# An antibody Fv against the KH-like domain of Der

The target is the KH-like domain of the GTPase Der from Ureaplasma urealyticum serovar 10: RKVATSLLNDVVIKANAFQEPPPFKGGRISISYVVQVQSQIPTFVLKCNNPKFLHFSYARYIENEIRKAFGFDSVPITLYWQDKN

The starting binder is an antibody Fv made of VH and VL: VH: QVQLVQSGAEVKKPGSSVKVSCKASGGNFRHQAISWVRQAPGQGLEWMGGIMLILDTLNYAQKFQGRVTITADESTSTAYMELSSLRSEDTAVYYCARGGPPKYRSGGGLLYGMDIWGQGTTVTVSS VL: QSALTQPASVSASPGQSITISCTGTSSDIGDYGYVSWYQQHPGKAPKLLIFDDDERESGVSHRFSGSKSGNTASLTISGLQAEDEADYYCSSYLSNVKFVFGTGTKVTVL

Predicted complex (target, then binder):
């Protein structure tokens, strides 16, 4: 199932504004935008700066916000956090 | 579980090209990052390049830019590495390796290491 | 992109601990790299030991541990055993399916 890119970004931007990434390993991850790529499993690529600073709990938080917004609560989805640089 | 099986050993003349195949069995091929790594006799490991279809990503080490071509065929789950303008110093064992799917999908897991390796393909370049 | 620097060889007796260094720059190890470590026995493909600087791969002995500080990553092997005699490589993941390897370290068990 494919979701509209503008709605996907609205969800992620709002989730990020509500709860910002905690500092981890000396820095904070910064999310630029998200896209959905074609795959049998719904797959989302979060373009960000320095994915090394991503704490697993924040990755789970963003995943859960996407699940809630688009009704993926009981299906597998995949998130990739890709360095935009 | 994923296994990588490579094509057989090759003997080549200087100036020719070699194309090594790497067939992945198991897993979802589009989600696998495949790297090519070579090792000359008595020498260390050298990353040559990598491809990942789901992310539309293809990159080469600067040393090999212009001589190496990495491709993948999703229908056969096979990655290829072609090295052109061969020289004697290209004599090496060539490995494909998977930077495996994230172990922590919900934790933002990324492909930080090569967890599955092919058996290696020996390429000998001699006149 | 230059190879990461490792000592050419390290040796110790069974039961001792050794540490293998892997030194690069801020652009390949420091704030941006994700370091992994590989073990390679003669004639075999490399085997992943450590990824993401300090995470142990499944099935790898707790005697192996990784760490990173500044531009240097380290692999520590405690309780050295005969089967630990092998070549060891560090690698850094730089982004977008790009890697760089270290020069390699031969470990000899005396």
């Amino acid at each position: 199932r494919k979701v509209a890119t503008s709605l996907l970004n609205d969800v992620v931007i709002k989730a990020n504004a509500f709860q910002e990434p905690p500092p981890f390993k000396g820095g904070r991850i910064s999310i630029s935008y998200v896209v959905q790529v074609q795959s049998q499993i719904p797959t989302f690529v979060l373009k960000c700066n320095n994915p090394k600073f991503l704490h697993f709990s924040y990755a789970r938080y963003i995943e859960n916000e996407i699940r809630k917004a688009f009704g993926f609560d009981s299906v597998p989805i995949t998130l990739y956090w890709q360095d935009k640089n | 579980q994923v296994q990588l099986v490579q094509s057989g050993a090759e003997v080549k003349k200087p100036g020719s090209s070699v194309k090594v195949s790497c067939k992945a069995s198991g897993g979802n091929f589009r989600h696998q990052a495949i790297s090519w790594v070579r090792q000359a006799p008595g020498q260390g490991l050298e990353w040559m390049g990598g491809i990942m279809l789901i992310l539309d990503t293809l990159n080469y080490a600067q040393k090999f830019q212009g001589r190496v071509t990495i491709t993948a065929d999703e229908s056969t789950s096979t990655a290829y590495m072609e090295l052109s303008s061969l020289r004697s110093e290209d004599t090496a064992v060539y490995y494909c390796a998977r930077g495996g799917p994230p172990k922590y999908r919900s934790g933002g897991g990324l492909l930080y290491g090569m967890d599955i390796w092919g058996q290696g393909t020996t390429v000998t370049v001699s006149s | 992109q230059s190879a990461l620097t490792q000592p050419a060889s390290v040796s110790a007796s069974p039961g001792q601990s050794i540490t293998i260094s892997c030194t690069g720059t801020s652009s390949d190890i420091g704030d941006y790299g994700y370091v992994s470590w590989y073990q390679q026995h003669p004639g075999k493909a490399p085997k992943l030991l450590i990824f993401d600087d300090d995470e142990r791969e499944s099935g790898v002995s707790h005697r192996f541990s990784g760490s990173k500080s500044g531009n240097t990553a380290s692999l520590t092997i405690s309780g050295l055993q005969a089967e630990d005699e092998a070549d060891y490589y560090c690698s850094s993941y730089l982004s977008n399916v790009k890697f760089v390897f270290g020069t390699g370290t031969k470990v000899t068990v005396l």

The site spans strand residues V37, T43, V45, T78 and Y80 to D83, loop residues K25, Q38 to I41 and N50, and helical residues P51, K52, A59 and E63. Binder residues carry a VH or VL prefix, unprefixed residues are the target's, and numbering is sequential along each chain. All structures and binding changes described here are computational predictions, not experimental observations.

At the start, VH H31, VH M52, VH I54 and VH L55 surround Y80, while CDR-H3 reaches T78, P51 and W81. VL makes largely polar contacts with K25, K52 and Q82. Each round is compared with the working design, the best one up to that point.

## CDR-H2 and the surrounding loops

Round 1 changes M to L at VH position 52, and predicted binding is reduced. The methionine packs against Y80, whereas leucine makes no consistent contact with the target. Its shorter, branched side chain may be unable to follow the same path to the ring. Elsewhere, the backbone of VL D31 gains a hydrogen bond to K52, and VL S95 loses its packing on D83. The methionine stays.

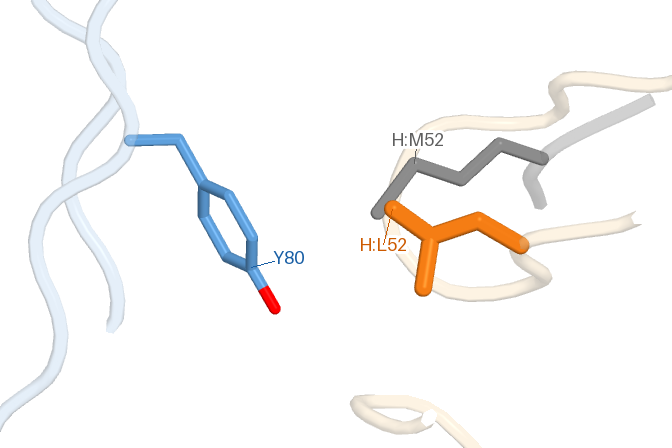
M to L at VH position 52 beside Y80, with the old side chain gray, the new one orange and target residues blue, as in all close-ups. In every panel, a dashed line is a polar contact in that particular model; some don't hold up in repeat predictions, and the text doesn't count them.

In round 2, T to E at VH position 57 leaves predicted binding essentially unchanged. Threonine only grazes Q82, and the longer glutamate forms a hydrogen bond with it. Such a bond may do little more than replace those both groups make with water. The substitution is not kept.

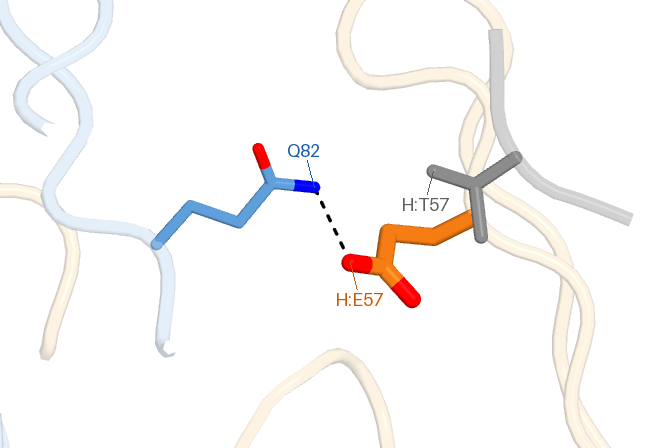
T to E at VH position 57, shown with Q82.

Round 3 introduces G to D at VH position 108, with predicted binding about the same. Neither residue holds a contact with the target, so this part of CDR-H3 appears to tolerate a charge without profiting from it. Glycine remains.

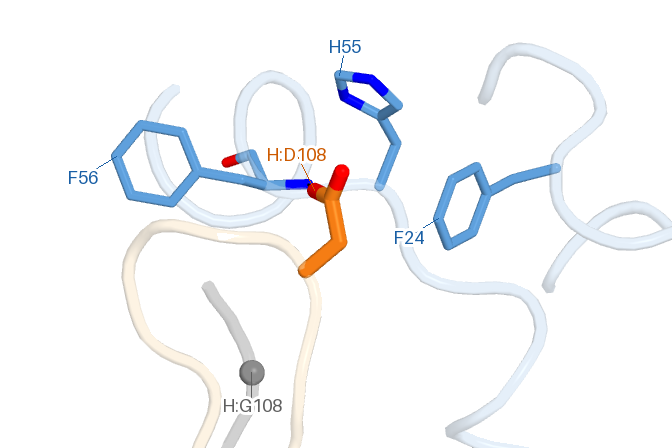
G to D at VH position 108 with F24, H55 and F56, the old binder superposed on the new pose.

With Y to K at VL position 32 in round 4, predicted binding is again little changed. The CDR-L1 tyrosine brushes N50, while the lysine packs against D83 and forms a salt bridge with it. Packing is lost between VH L55 and V45 and between VL S95 and D83, which may offset the new charge pair. The tyrosine is retained.

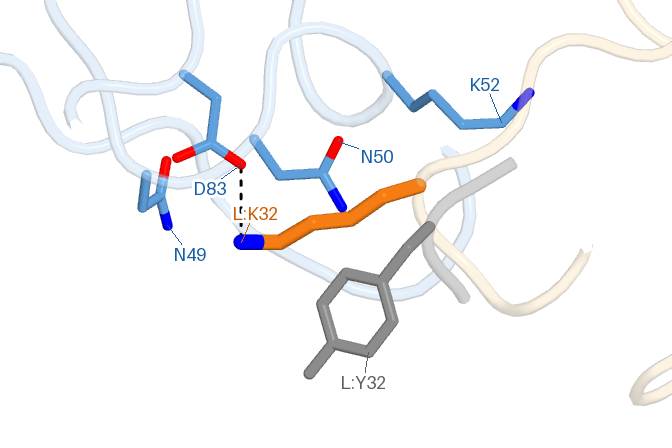
Y to K at VL position 32, shown with N49, N50, K52 and D83.

Round 5 combines H to W at VH position 31, L to D at VH position 110, Y to D at VH position 112 and G to K at VL position 33. Predicted binding is greatly reduced, and the complex cannot be modelled reliably. Beforehand, VH H31 hydrogen-bonds to S39 and Y80, VH L110 rests on P51 and W81, the VL G33 backbone bonds to K52, and VH Y112 has no regular contact. Crowding by tryptophan, an acid against nonpolar rings and a lysine near K52 are all plausible liabilities, but their effects cannot be separated. None is kept.

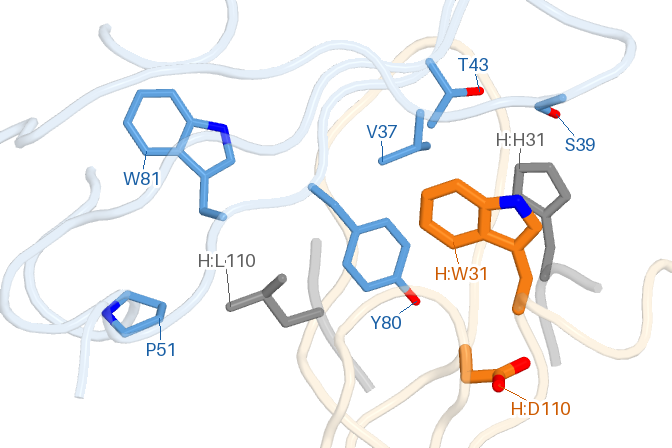
H to W at VH position 31 and L to D at VH position 110, shown with V37, S39, T43, P51, Y80 and W81.

## The tip of CDR-H2 and CDR-L2

Round 6 makes the substitution I to V at VH position 54, and predicted binding is improved. Isoleucine packs on V37 and Y80, while valine retains only Y80. The contact between VL S95 and D83 also disappears. These losses do not explain the gain, although a slightly smaller branched side chain may sit more easily against the strands. The variant becomes the working design.

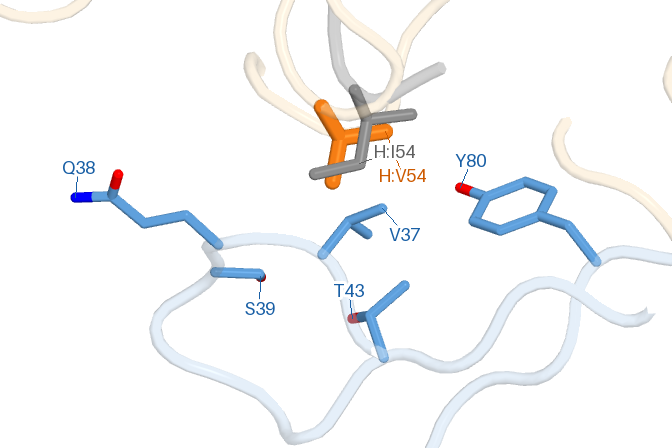
I to V at VH position 54, shown with V37, Q38, S39, T43 and Y80.

In round 7, V to G at VH position 54 sharply reduces predicted binding and leaves no dependable pose. Glycine removes the side chain that lay against Y80 and frees the backbone. Together with round 6, this suggests that the position needs some nonpolar bulk, with valine the best fit of those tried. Valine stays.

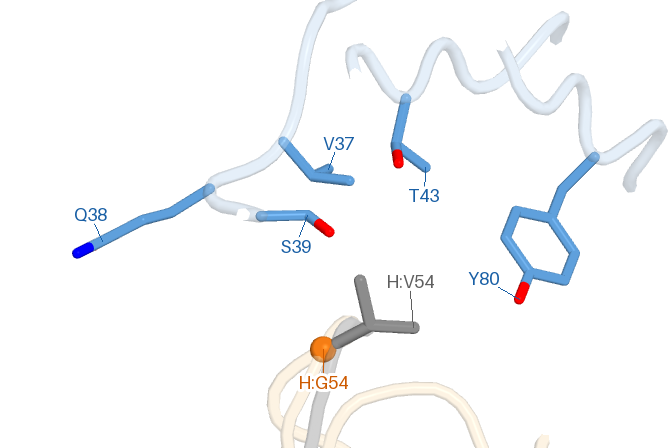
V to G at VH position 54 with V37, Q38, S39, T43 and Y80, the variant superposed on the earlier pose.

Predicted binding is effectively unchanged by round 8, D to Y at VL position 54. Both residues make only glancing contact with K25, so neither charge nor ring seems to matter much in this part of CDR-L2. VH Y104 gains packing on the target's L54 without evident benefit, and the substitution is dropped.

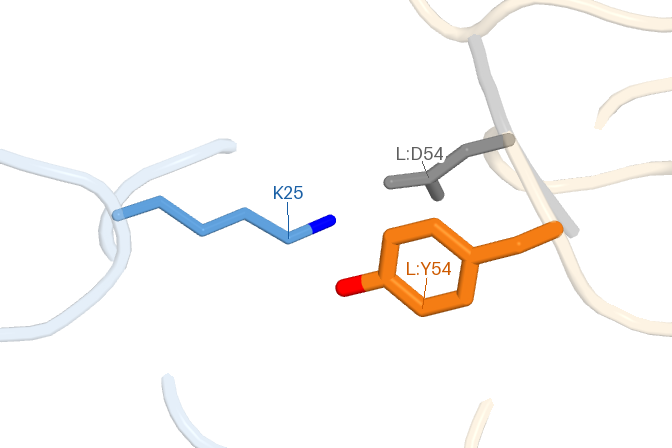
D to Y at VL position 54, shown with K25.

Round 9 brings L to W at VH position 55, which reduces predicted binding. In the working design, leucine lies lightly against V45, Y80 and Q82. Tryptophan packs on Y80 and Q82, and the VL G33 backbone gains a hydrogen bond to K52. The added contacts do not account for the decline, though fitting the large ring may carry a cost. Leucine is kept.

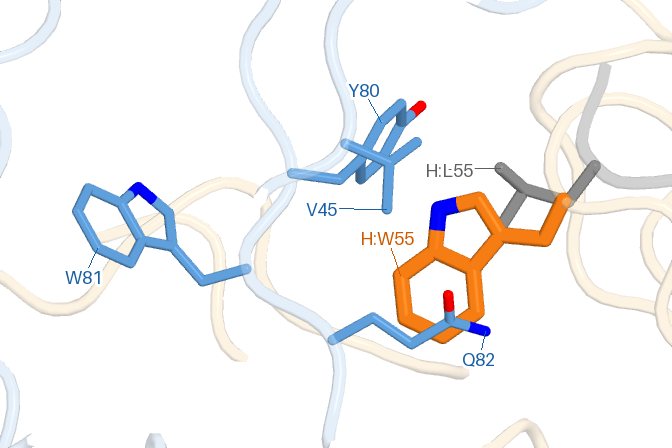
L to W at VH position 55, shown with V45, Y80, W81 and Q82.

## CDR-H3 and its neighbours

Round 10 joins R to K at VH position 30, L to T at VH position 55, Y to N at VH position 104 and D to E at VL position 53. Predicted binding is reduced. VH K30 preserves the hydrogen bond to the Q38 backbone, VH T55 packs on Y80, and VL E53 trades a faint contact with K52 for a salt bridge to K25.

VH Y104 had packed on F56, A59 and E63 and hydrogen-bonded to E63. The asparagine packs on A59 and L79 and bonds to E63, W81 and the A59 backbone, with a backbone-to-backbone bond to L79. The pose shifts, and the richer polar network may not repay the cost of shedding water. No single substitution can be blamed, and all are discarded.

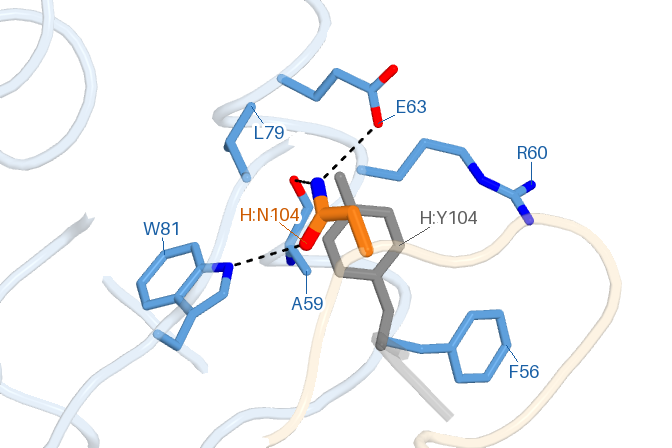
Y to N at VH position 104, shown with F56, A59, R60, E63, L79 and W81.

In round 11, P to G at VH position 102 improves predicted binding. Both residues are only marginally in touch with Y80, so direct contacts offer no explanation. Removing the proline ring may let CDR-H3 settle into a more suitable shape. Glycine enters the working design.

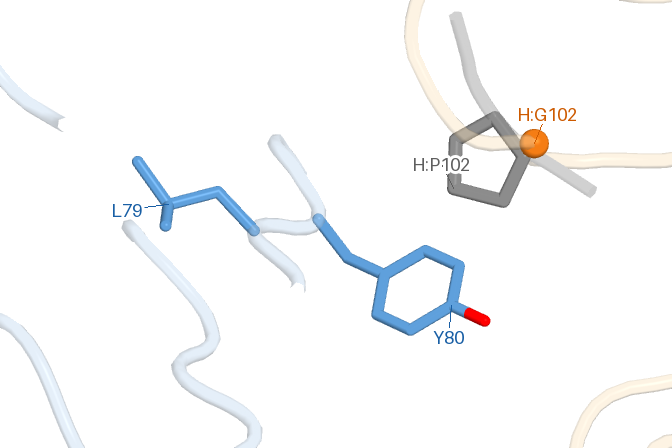
P to G at VH position 102, shown with L79 and Y80.

Round 12 combines N to L at VH position 28, Y to D at VH position 104, L to M at VH position 110 and D to N at VL position 31. Predicted binding is improved. VH L28 packs on I41, which the asparagine only skimmed. VH D104 gives up the tyrosine's packing on A59 and has no lasting contact, while VH position 110 moves from a light touch on P51 to one on W81. VL N31 keeps a backbone hydrogen bond to K52 but loses that to N50.

The pose shifts, and VH R30 now packs on S39. Pairing leucine with the nonpolar I41 is a plausible source of the gain, but the credit belongs to the set, which is carried forward whole.

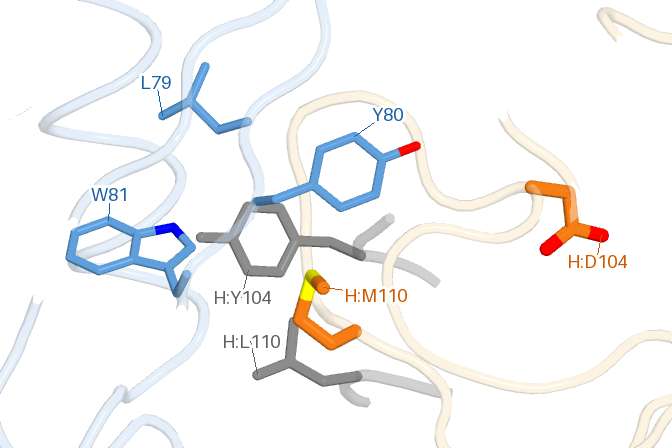
Y to D at VH position 104 and L to M at VH position 110 with L79, Y80 and W81, the old binder superposed on the new pose.

## CDR-H1, CDR-L1 and the surface around Y80

Round 13 introduces R to Y at VH position 30, G to H at VH position 107, Y to P at VL position 34 and D to N at VL position 53. Predicted binding is strongly reduced. VH Y30 merely brushes Q38, where arginine packed on S39, and VH H107 loses the glycine's slight contact with A59 and E63. VL P34 still packs on K52 but lacks the tyrosine's hydrogen bond to its backbone. VL position 53 stays at the fringe of K25.

In the shifted pose, VH L55 packs on V45, VH T57 bonds to Q82 and VL D52 forms a salt bridge with K25. However, VH L28 leaves I41 and VH H31 leaves T78, suggesting that a loosened CDR-H1 outweighs those additions. The set is rejected.

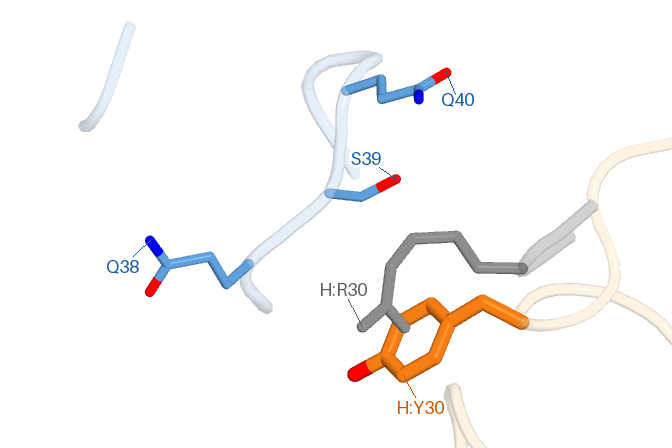
R to Y at VH position 30, shown with Q38, S39 and Q40.

Round 14 groups R to Y at VH position 30, L to M at VH position 55, Y to H at VL position 32 and Y to E at VL position 34. Predicted binding is much reduced, with no credible pose. The replaced residues pack on S39, Y80, N50 and K52, respectively, and VL Y34 also bonds to the K52 backbone. Rounds 13 and 14 both alter VH R30 and VL Y34, casting suspicion on these positions without isolating either. The working design stands.

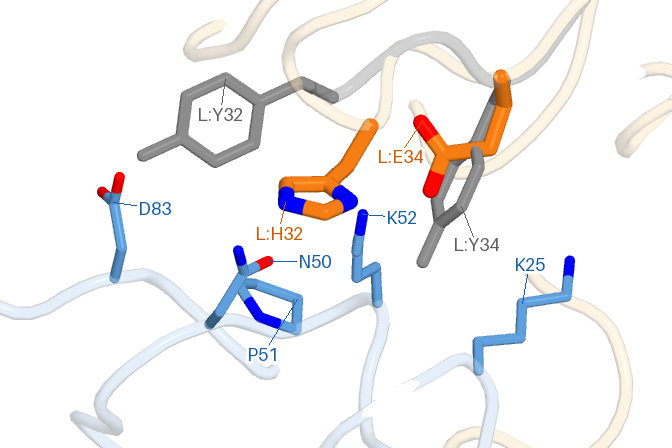
Y to H at VL position 32 and Y to E at VL position 34 with K25, N50, P51, K52 and D83, the variant superposed on the earlier pose.

In round 15, the substitutions are H to W at VH position 31, L to Y at VH position 55, P to M at VH position 101 and G to H at VH position 107. Predicted binding is severely reduced, and the binder's placement becomes uncertain. VH H31 had nestled among S39, I41, T43, T78 and Y80, bonding to S39 and Y80. VH L55 and VH P101 also packed on Y80, while VH G107 grazed A59 and E63. Every replacement is larger, so crowding is a reasonable inference, though its source is unresolved. None is adopted.

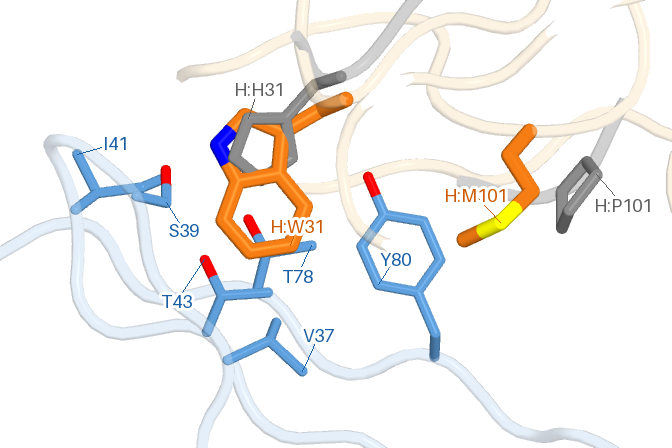
H to W at VH position 31 and P to M at VH position 101 with V37, S39, I41, T43, T78 and Y80, the variant superposed on the earlier pose.

Round 16 changes M to Y at VH position 52, and predicted binding is greatly reduced. Tyrosine packs on Y80 as methionine does and adds a hydrogen bond to it, while VH M110 gains packing on P51. These contacts do not explain the loss. Since leucine also fares worse here, the slender, flexible methionine probably fits better than a branched or aromatic group, and it is retained.

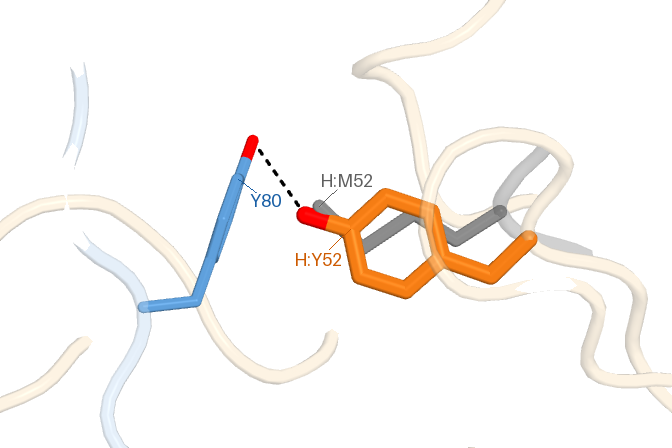
M to Y at VH position 52, shown with Y80.

## The complete interface

The best design overall comes from round 12, with a confidently modelled interface and predicted binding greatly improved over the start. It carries VH L28, VH V54, VH G102, VH D104, VH M110 and VL N31.

Its sequence is: VH: QVQLVQSGAEVKKPGSSVKVSCKASGGLFRHQAISWVRQAPGQGLEWMGGIMLVLDTLNYAQKFQGRVTITADESTSTAYMELSSLRSEDTAVYYCARGGPGKDRSGGGMLYGMDIWGQGTTVTVSS VL: QSALTQPASVSASPGQSITISCTGTSSDIGNYGYVSWYQQHPGKAPKLLIFDDDERESGVSHRFSGSKSGNTASLTISGLQAEDEADYYCSSYLSNVKFVFGTGTKVTVL

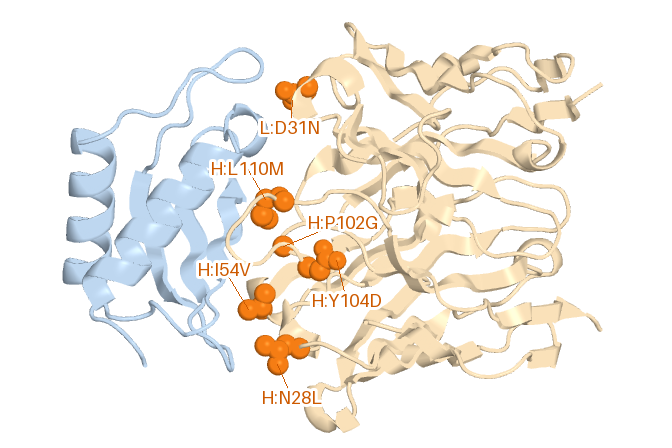
The final complex, with the target pale blue, the binder pale orange and side chains that differ from the start as orange spheres.

## What the target asks of a binder

The predictions favor a close, mostly nonpolar fit around Y80, supplied by VH M52, VH V54, VH L55 and VH P101. Single substitutions support flexible methionine at VH position 52, compact valine at VH position 54 and leucine over tryptophan at VH position 55. Nearby, glycine is preferred to proline at VH position 102.

On either side, the favored design has a polar ring, VH H31, bonding to S39 and Y80, with nonpolar VH L28 on I41 and the long VH R30 on S39. VL Y32 rests on N50, while VL Y34 and the VL N31 backbone hold K52. Evidence for these preferences comes mostly from grouped substitutions and is less certain.

The predictions argue against large aromatic residues at VH positions 52 and 55, leucine at VH position 52 and glycine at VH position 54. More tentatively, they disfavor tryptophan at VH position 31, tyrosine at VH position 30, histidine at VH position 107 and replacing VL Y34. New polar contacts to Q82 or D83 bring no clear gain, and predicted binding appears to depend more on fit around Y80 than on added contacts.